# Mutating a minibinder against endonuclease III

The target is endonuclease III from Bacillota.

Target sequence: MKKSEIPILLSHLEQLYPDASCELVHRNAFELLIAVILSAQCTDKLVNQVTPGLFAKYPKPEDFLSLSQEELENEIRKIGLFRSKAKHILETCQILVSEHNGEVPNDYDALVNLPGVGRKTANVVMSNAFGVPAIAVDTHVNRLSHRLGLTKANNVLGTERDLMRKLPKEKWTFAHHALILHGRRVCFARSPKCEICPMQEICAYFKAEQKNAEKTRSGRR

Starting binder: QHIHLSFKSEEEYFKSFDEFSKELEQIIEEYKASGGDQKLLAKIEEYYPILFAYYEYFDKYLQ

Co-folded model of the target and the binder:
């Protein structure tokens, strides 16, 4: 994708997904951190059904530390991997209380060192709770960035670097959410709905498909 | 999807889900203890579609 096409890409995403944002319901950084830990291998919809009741009872890290492992497991039993998630939440709450004065640190390196918090989780917290622009690569972002021609990298870290280089920093958080929504709704892994995609003119995948179809119609094979 | 779960009650669903979750978490612990055995990783990845079938069932029938 040419550098001059990036504004066109962003304009299309903004028209399709004007409200692209984190779908996890939260009121502060702590609620977001816990919600993102719960969301691993889970849906935002299911997490959002659990977290309002959970945070009504346990609004702060100190409140979670009043729970046993088994008691927290019972509170989150609808969510897959709930035993490991309960363990990580209690360990993370202990670290927040003992090392961060009961507050979620506004520090990426501190976040990734929390139990149950990887690079994706830390980026979501930094961008959505602390306003630090970030773009995380999941399966949707990876597929769309390759199809659109934003990257040729063969790993997640290289894909992330290419996106950060090509996209304006102030658009990273928006582009992250918009690409996920587009991958879920239009640009499927199998049989992408290119006929309804407004980004055909700038999409490397679509241009390659169109060129192959023209070659076939022009009487070769 | 391709995985269709059926339960007679919410109680049966949660009993099944608890046992499935315990199995999956045990395999993940074995994977970690092995230092990342690829056979165990492949097994974990087979469980994820089943996990999402549980979520789909809950969303359709138990909300």
């Amino acid at each position: 994708m040419k550098k001059s096409e990036i504004p066109i890409l962003l304009s299309h995403l903004e028209q399709l997904y004007p409200d692209a944002s984190c779908e996890l319901v939260h009121r502060n950084a702590f609620e977001l951190l816990i919600a993102v830990i719960l969301s691993a291998q889970c849906t935002d919809k299911l997490v959002n059904q659990v977290t309002p009741g959970l945070f009504a009872k346990y609004p702060k890290p100190e409140d979670f530390l009043s729970l046993s492992q088994e008691e927290l497991e019972n509170e989150i039993r609808k969510i897959g991997l709930f035993r490991s998630k309960a363990k990580h939440i209690l360990e993370t709450c202990q670290i927040l209380v003992s090392e961060h004065n009961g507050e979620v640190p506004n520090d990426y390196d501190a976040l990734v060192n929390l139990p149950g918090v990887g690079r994706k989780t830390a980026n979501v917290v930094m961008s959505n709770a602390f306003g630090v622009p970030a773009i995380a690569v999941d399966t949707h972002v990876n597929r769309l960035s390759h199809r659109l021609g934003l990257t040729k990298a063969n790993n997640v870290l290289g894909t992330e670097r290419d996106l950060m280089r090509k996209l304006p920093k102030e658009k990273w958080t928006f582009a992250h959410h918009a690409l996920i929504l587009h991958g879920r709704r239009v640009c499927f892994a199998r049989s992408p709905k290119c006929e309804i995609c407004p980004m055909q003119e700038i999409c490397a995948y679509f241009k390659a498909e169109q060129k192959n179809a023209e070659k076939t119609r022009s009487g070769r094979r | 999807q391709h995985i269709h779960l059926s339960f007679k009650s919410e109680e049966e669903y949660f009993k099944s889900f608890d046992e499935f979750s315990k199995e999956l978490e045990q395999i993940i612990e074995e994977y970690k203890a092995s230092g990342g055995d690829q056979k165990l990783l492949a097994k974990i990845e087979e469980y994820y579609p089943i996990l999402f079938a549980y979520y789909e069932y809950f969303d359709k029938y138990l909300q």

Nothing here was measured: every structure and outcome is a computer prediction.

## The binder's second helix

Q: The first candidate pairs F52E with Y61N in the binder's second helix. F52 rests against target Q41, C42 and T43, while Y61 has no steady partner. Would these mutations change predicted binding from the start?

A: Yes, it is predicted to be much weaker, with no reliable docking position. Trading an aromatic ring for a charge may remove packing this design cannot spare, though the two mutations are not separated. The start remains the running best.

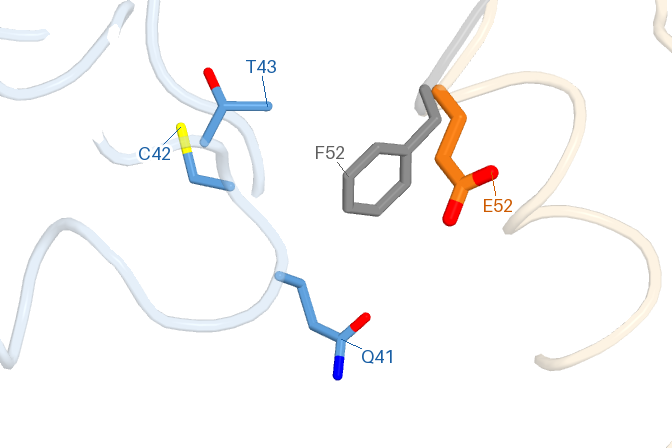
F52E overlaid on the earlier pose near target Q41, C42 and T43, with the old side chain gray, the new one orange and target residues blue. Here and below, any dashes link polar atoms that lie close in one sampled model; the text counts only contacts that most of the models share.

Q: Binder Y55 hydrogen-bonds to the backbone of target Q41 and G80, and nearby F58 touches target L46 and K78. Would you expect Y55R with F58I to help engagement?

A: No, it should hinder engagement severely, and the binder's placement becomes uncertain. Flexible arginine probably cannot mimic tyrosine's rigidly held hydroxyl, and isoleucine lacks phenylalanine's flat face. Either could be responsible.

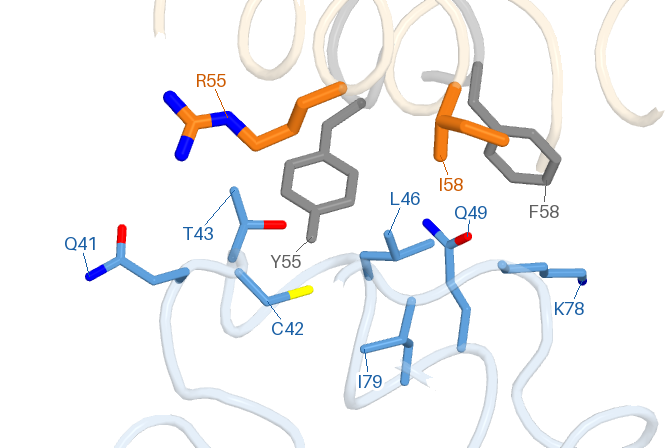
Y55R and F58I overlaid on the earlier pose, with target residues including Q41, L46 and K78.

## Aromatic and polar contacts on both helices

Q: In the first helix, binder F14 lies against target R77 and K78, while E25 hydrogen-bonds to the backbone of target F82, R83 and S84. How would you characterise the impact of F14S with E25Q on the bound state?

A: The modelled bound state is greatly destabilised, leaving no clear pose. Serine offers little packing surface, and neutral glutamine may suit the backbone NH groups at the start of a target helix less well than glutamate.

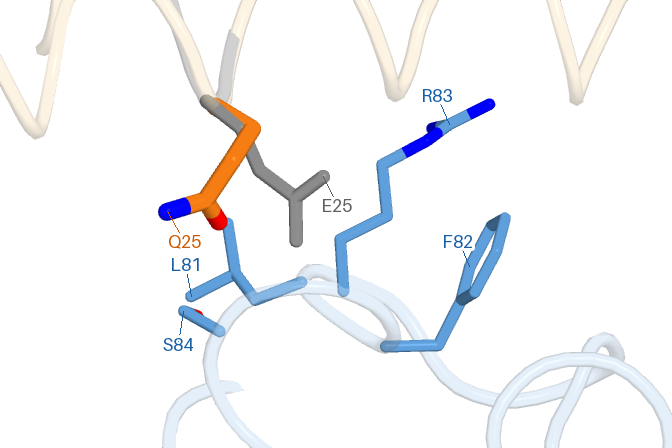
E25Q overlaid on the earlier pose beside target L81, F82, R83 and S84.

Q: Binder D59 forms a salt bridge with target K45, and F52 covers the target's Q41–T43 loop. Would F52E with D59E leave the design binding any differently?

A: Yes, far more weakly in the prediction, which yields no dependable complex. F52E is shared with the first candidate, making the lost ring the likelier cause in this background.

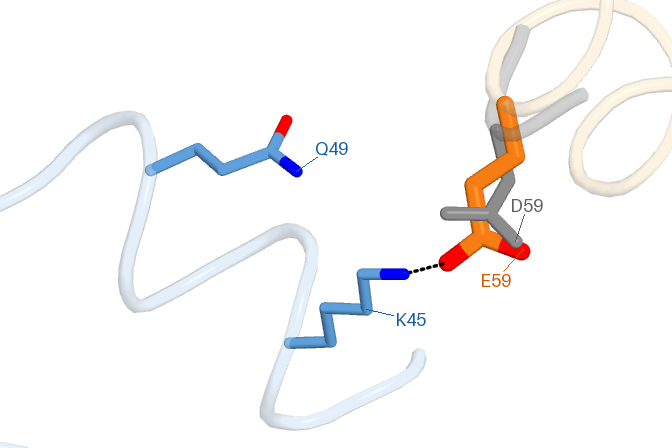
D59E with target K45 and Q49.

Q: Binder L51 only grazes target Q41 and G80, next to where F52 meets the target's Q41–T43 loop. Would you expect L51Y with F52Q to help?

A: No, engagement should suffer badly, and no convincing pose emerges. Glutamine is neutral, so added charge cannot explain this loss. The missing ring at 52 or extra bulk at 51 might.

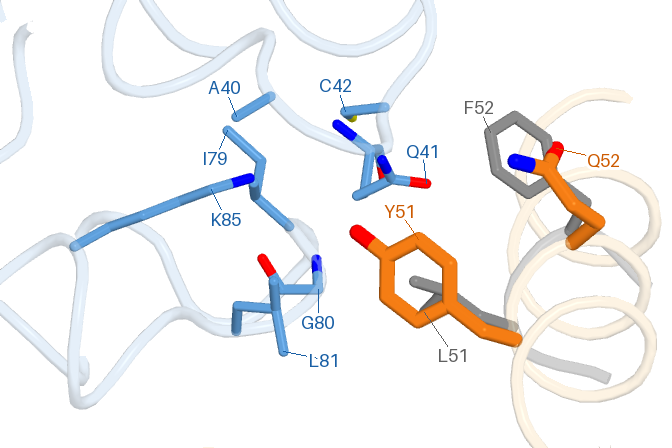
L51Y and F52Q overlaid on the earlier pose, with target residues including Q41, C42, G80 and L81.

Q: Binder F14 leans on target R77 and K78, and the terminal Q63 hydrogen-bonds to target Q49. What do F14Y and Q63G do to the bound state?

A: It is predicted to be destabilised, with the docking left uncertain. Glycine cannot make the side-chain hydrogen bond, and tyrosine's added hydroxyl may fit awkwardly, but neither effect is isolated.

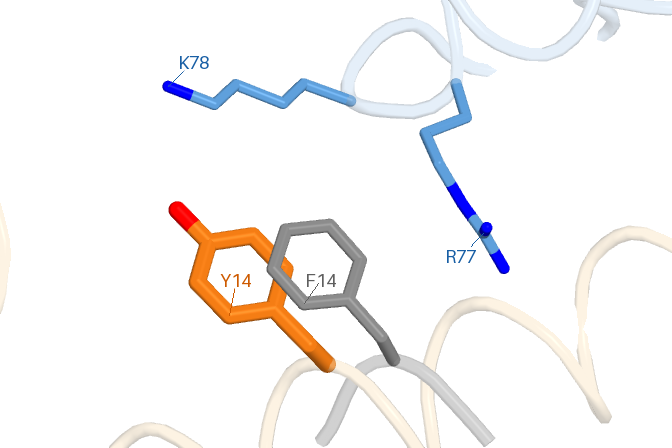
F14Y with target R77 and K78.

## The periphery and the target's G80–R83 stretch

Q: Neither E12 in the binder's first helix nor Y61 in its second touches the target consistently. Would E12D with Y61N alter binding?

A: Yes, it is predicted to be stronger. Neither new residue makes a steady contact, so the interface does not explain the gain. Both mutations carry forward into the new running best.

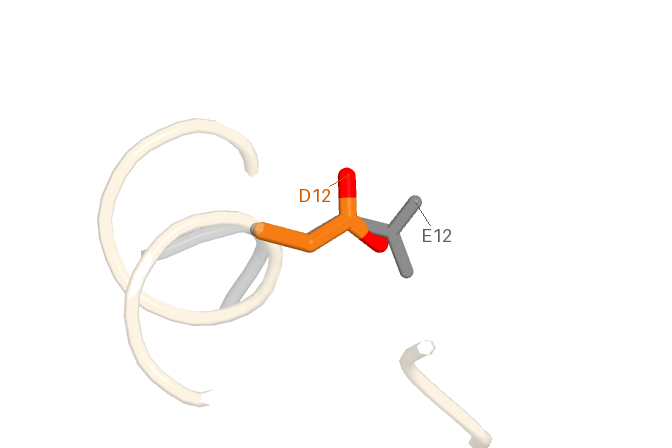
E12D, with no target residue close enough to draw.

Q: Binder K22 sits against target R83, bringing like charges together, while L51 brushes target Q41 and G80. Would you expect K22Y with L51Q to help engagement?

A: No, it should hinder it greatly, and the binder cannot be placed reliably. Any relief from charge repulsion seems outweighed, perhaps by tyrosine's bulk or by the loss of a leucine that supports the binder's own fold.

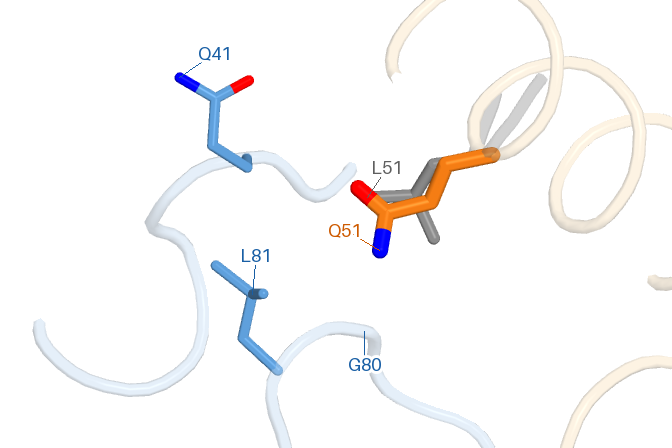
L51Q overlaid on the earlier pose near target Q41, G80 and L81.

Q: Binder S21 touches target F82, and F52 lies on the target's Q41–T43 loop. How would S21N with F52E affect the bound state?

A: The modelled bound state is stabilised. Binder N21 contacts target G80 and F82 and hydrogen-bonds to the backbone of L81, while binder E52 has no steady partner. Asparagine's longer reach plausibly compensates for the missing ring, since the earlier F52E candidates lacked this bond. Both mutations join the running best.

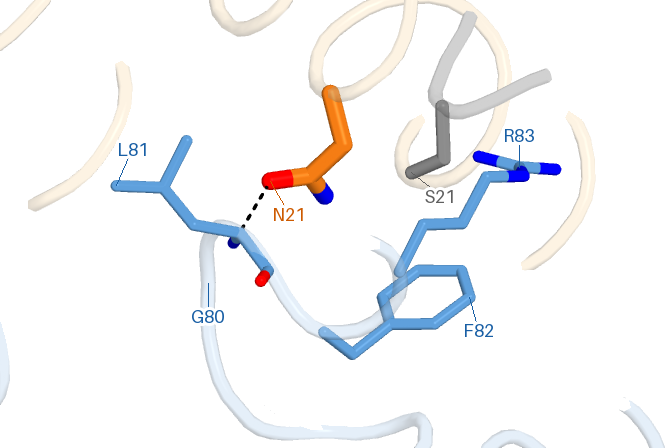
S21N with target G80, L81, F82 and R83.

## Around target R83

Q: In the running best, D18 on the first helix forms a salt bridge with target R83, and Q63 only skims target Q49. Would D18Q with Q63T change binding?

A: Yes, it is predicted to be weaker. Binder Q18 rests against target F82, and T63 still just reaches target Q49. With little changing at the tail, the lost charge pair is the likelier explanation.

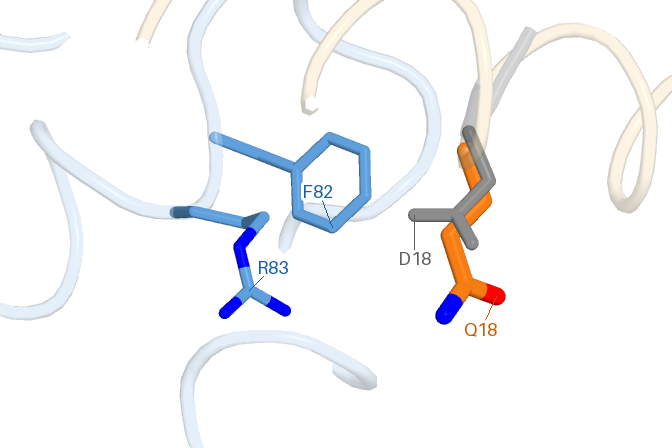
D18Q with target F82 and R83.

Q: Binder E25 hydrogen-bonds to the backbone of target R83 and S84 and to the S84 side chain, while binder E45 has no regular contact. Would you expect E25K with E45D to help?

A: No, engagement should fall sharply, and no trustworthy pose remains. Lysine cannot accept those hydrogen bonds and probably repels target R83, though aspartate at 45 could also weaken the binder's second helix.

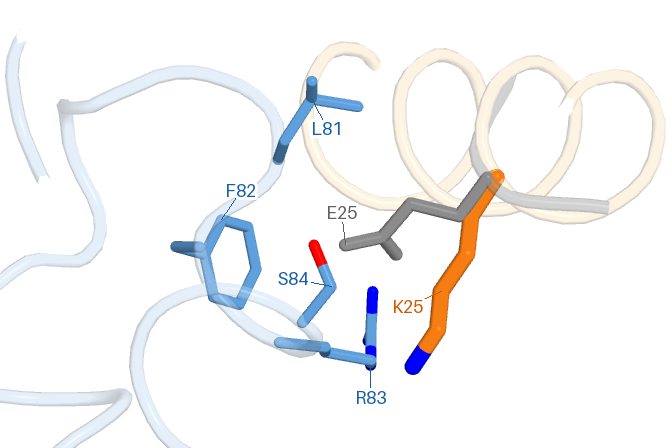
E25K overlaid on the earlier pose beside target L81, F82, R83 and S84.

Q: Binder D18 pairs with target R83, whereas E52 has no lasting contact. How would you characterise the impact of D18L with E52K?

A: The predicted bound state is heavily destabilised, with no settled arrangement. Leucine cannot keep the salt bridge, and together the mutations make the binder less negative, which probably suits this lysine- and arginine-rich site poorly.

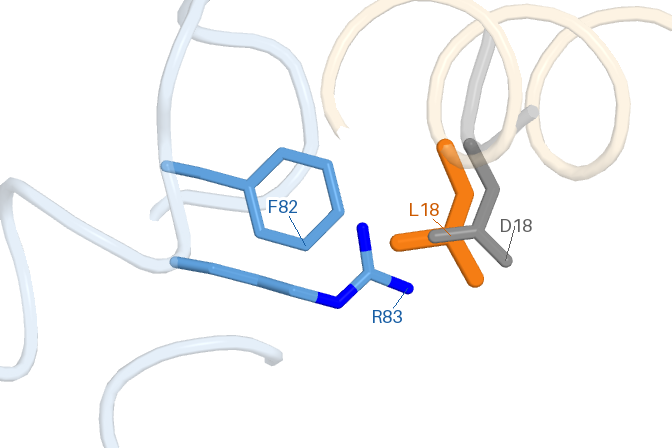
D18L overlaid on the earlier pose near target F82 and R83.

Q: Binder D18 meets the charge of target R83, and E25 holds that residue's backbone. Would D18P with E25R leave the design binding any differently?

A: Yes, it is expected to bind far more weakly, and its position is unresolved. Proline may distort the first helix as well as removing the salt bridge, while arginine would bring a like charge beside target R83.

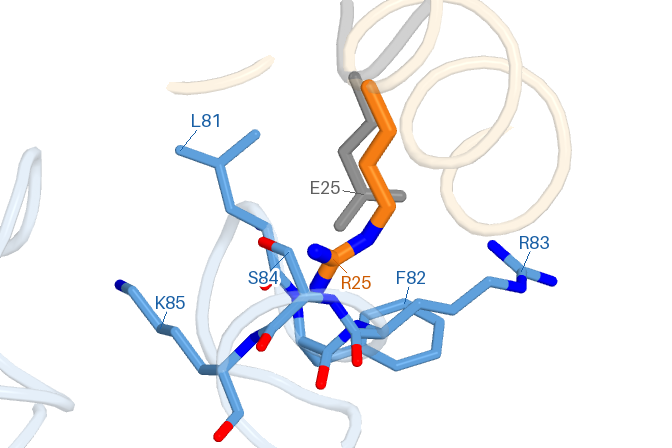
E25R overlaid on the earlier pose alongside target L81 through K85.

## Target K45, K78 and the nearby loops

Q: Binder F58 lies against target K78, and D59 pairs with target K45. Would you expect F58Y with D59E to help engagement?

A: No, predicted engagement seems essentially unaffected. Binder Y58 still meets target K78, and E59 keeps the salt bridge, presumably because each preserves the chemistry that matters. The running best stays unchanged.

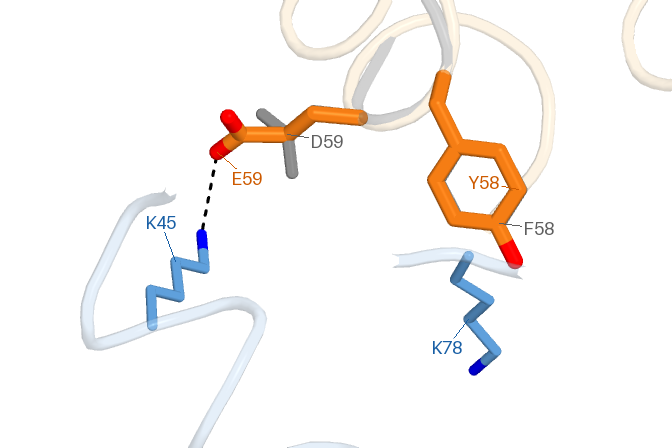
F58Y and D59E with target K45 and K78, the earlier binder overlaid on the new pose.

Q: Binder E52 has no steady partner, while F58 touches target K78. What impact would E52F with F58Y have on the bound state?

A: It is predicted to be stabilised. The restored F52 again covers target Q41, C42 and T43, and Y58 stays against target K78. F58Y made no clear difference alongside D59E, so the recovered packing is the likelier source of the gain. Both mutations enter the running best.

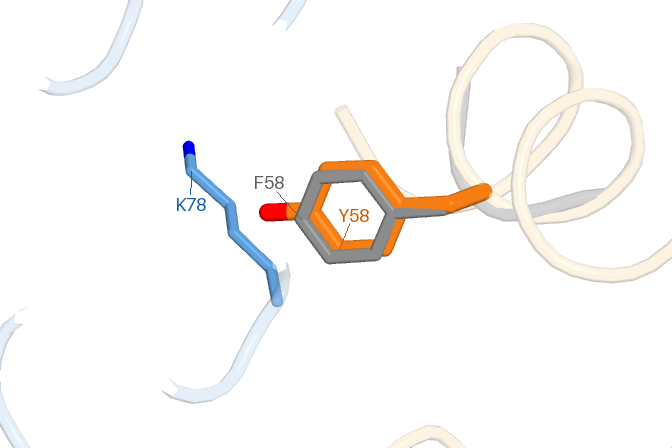
F58Y with target K78.

Q: Binder F14 rests on target R77 and K78, while N21 touches target G80 and F82 and hydrogen-bonds to the L81 backbone. Would F14D with N21T change binding?

A: Yes, it is predicted to be much weaker. Binder D14 gains a salt bridge with target K78, and T21 a hydrogen bond to target R83. These apparently fail to make up for the lost packing and backbone bond, so neither mutation is kept.

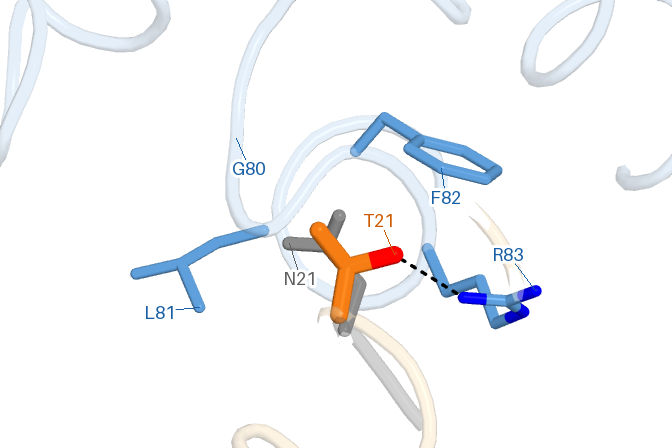
N21T with target G80, L81, F82 and R83.

## The whole interface

The best design overall is the candidate made by E52F and F58Y. It differs from the start by E12D, S21N, F58Y and Y61N, and is predicted to bind far better, with a confidently modelled interface.

Final binder: QHIHLSFKSEEDYFKSFDEFNKELEQIIEEYKASGGDQKLLAKIEEYYPILFAYYEYYDKNLQ

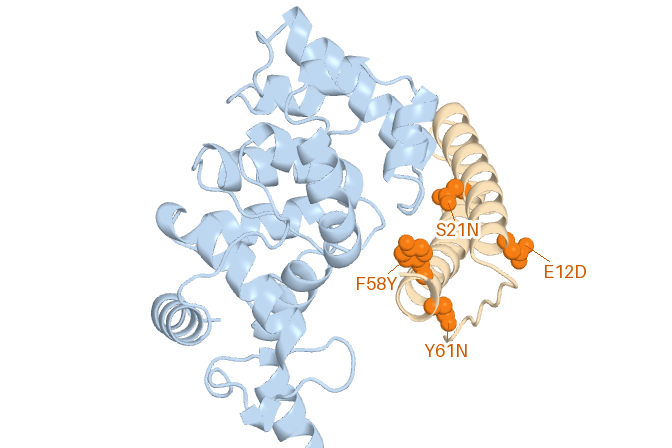
The final complex, with the target pale blue, the binder pale orange and side chains that differ from the start as orange spheres.

On the binder's first helix, the predictions favor polar groups that fit the target's G80–S84 stretch: aspartate at 18 for the charge of R83, asparagine at 21 for the L81 backbone, and glutamate at 25 for R83 and S84. Hydrophobic packing surrounds them. Binder F14 and F17 lie along the target's R77–G80 loop, while binder L24 and I28 meet target L81, although positions 17, 24 and 28 were never varied.

On the second helix, they favor aromatic rings: phenylalanine at 52 over the target's Q41–T43 loop, tyrosine at 55 bonding to the backbone of target Q41 and G80, and either ring at 58 against target K78. Either acid at 59 appears to suit target K45.

Every candidate carries two mutations, so these preferences remain inferences. The predictions argue against removing the acids at 18 and 25, placing positive charge at 25, or giving up the rings at 14, 52 and 55. Even beside the target's lysines and arginines, a new salt bridge need not be worth the aromatic packing it replaces.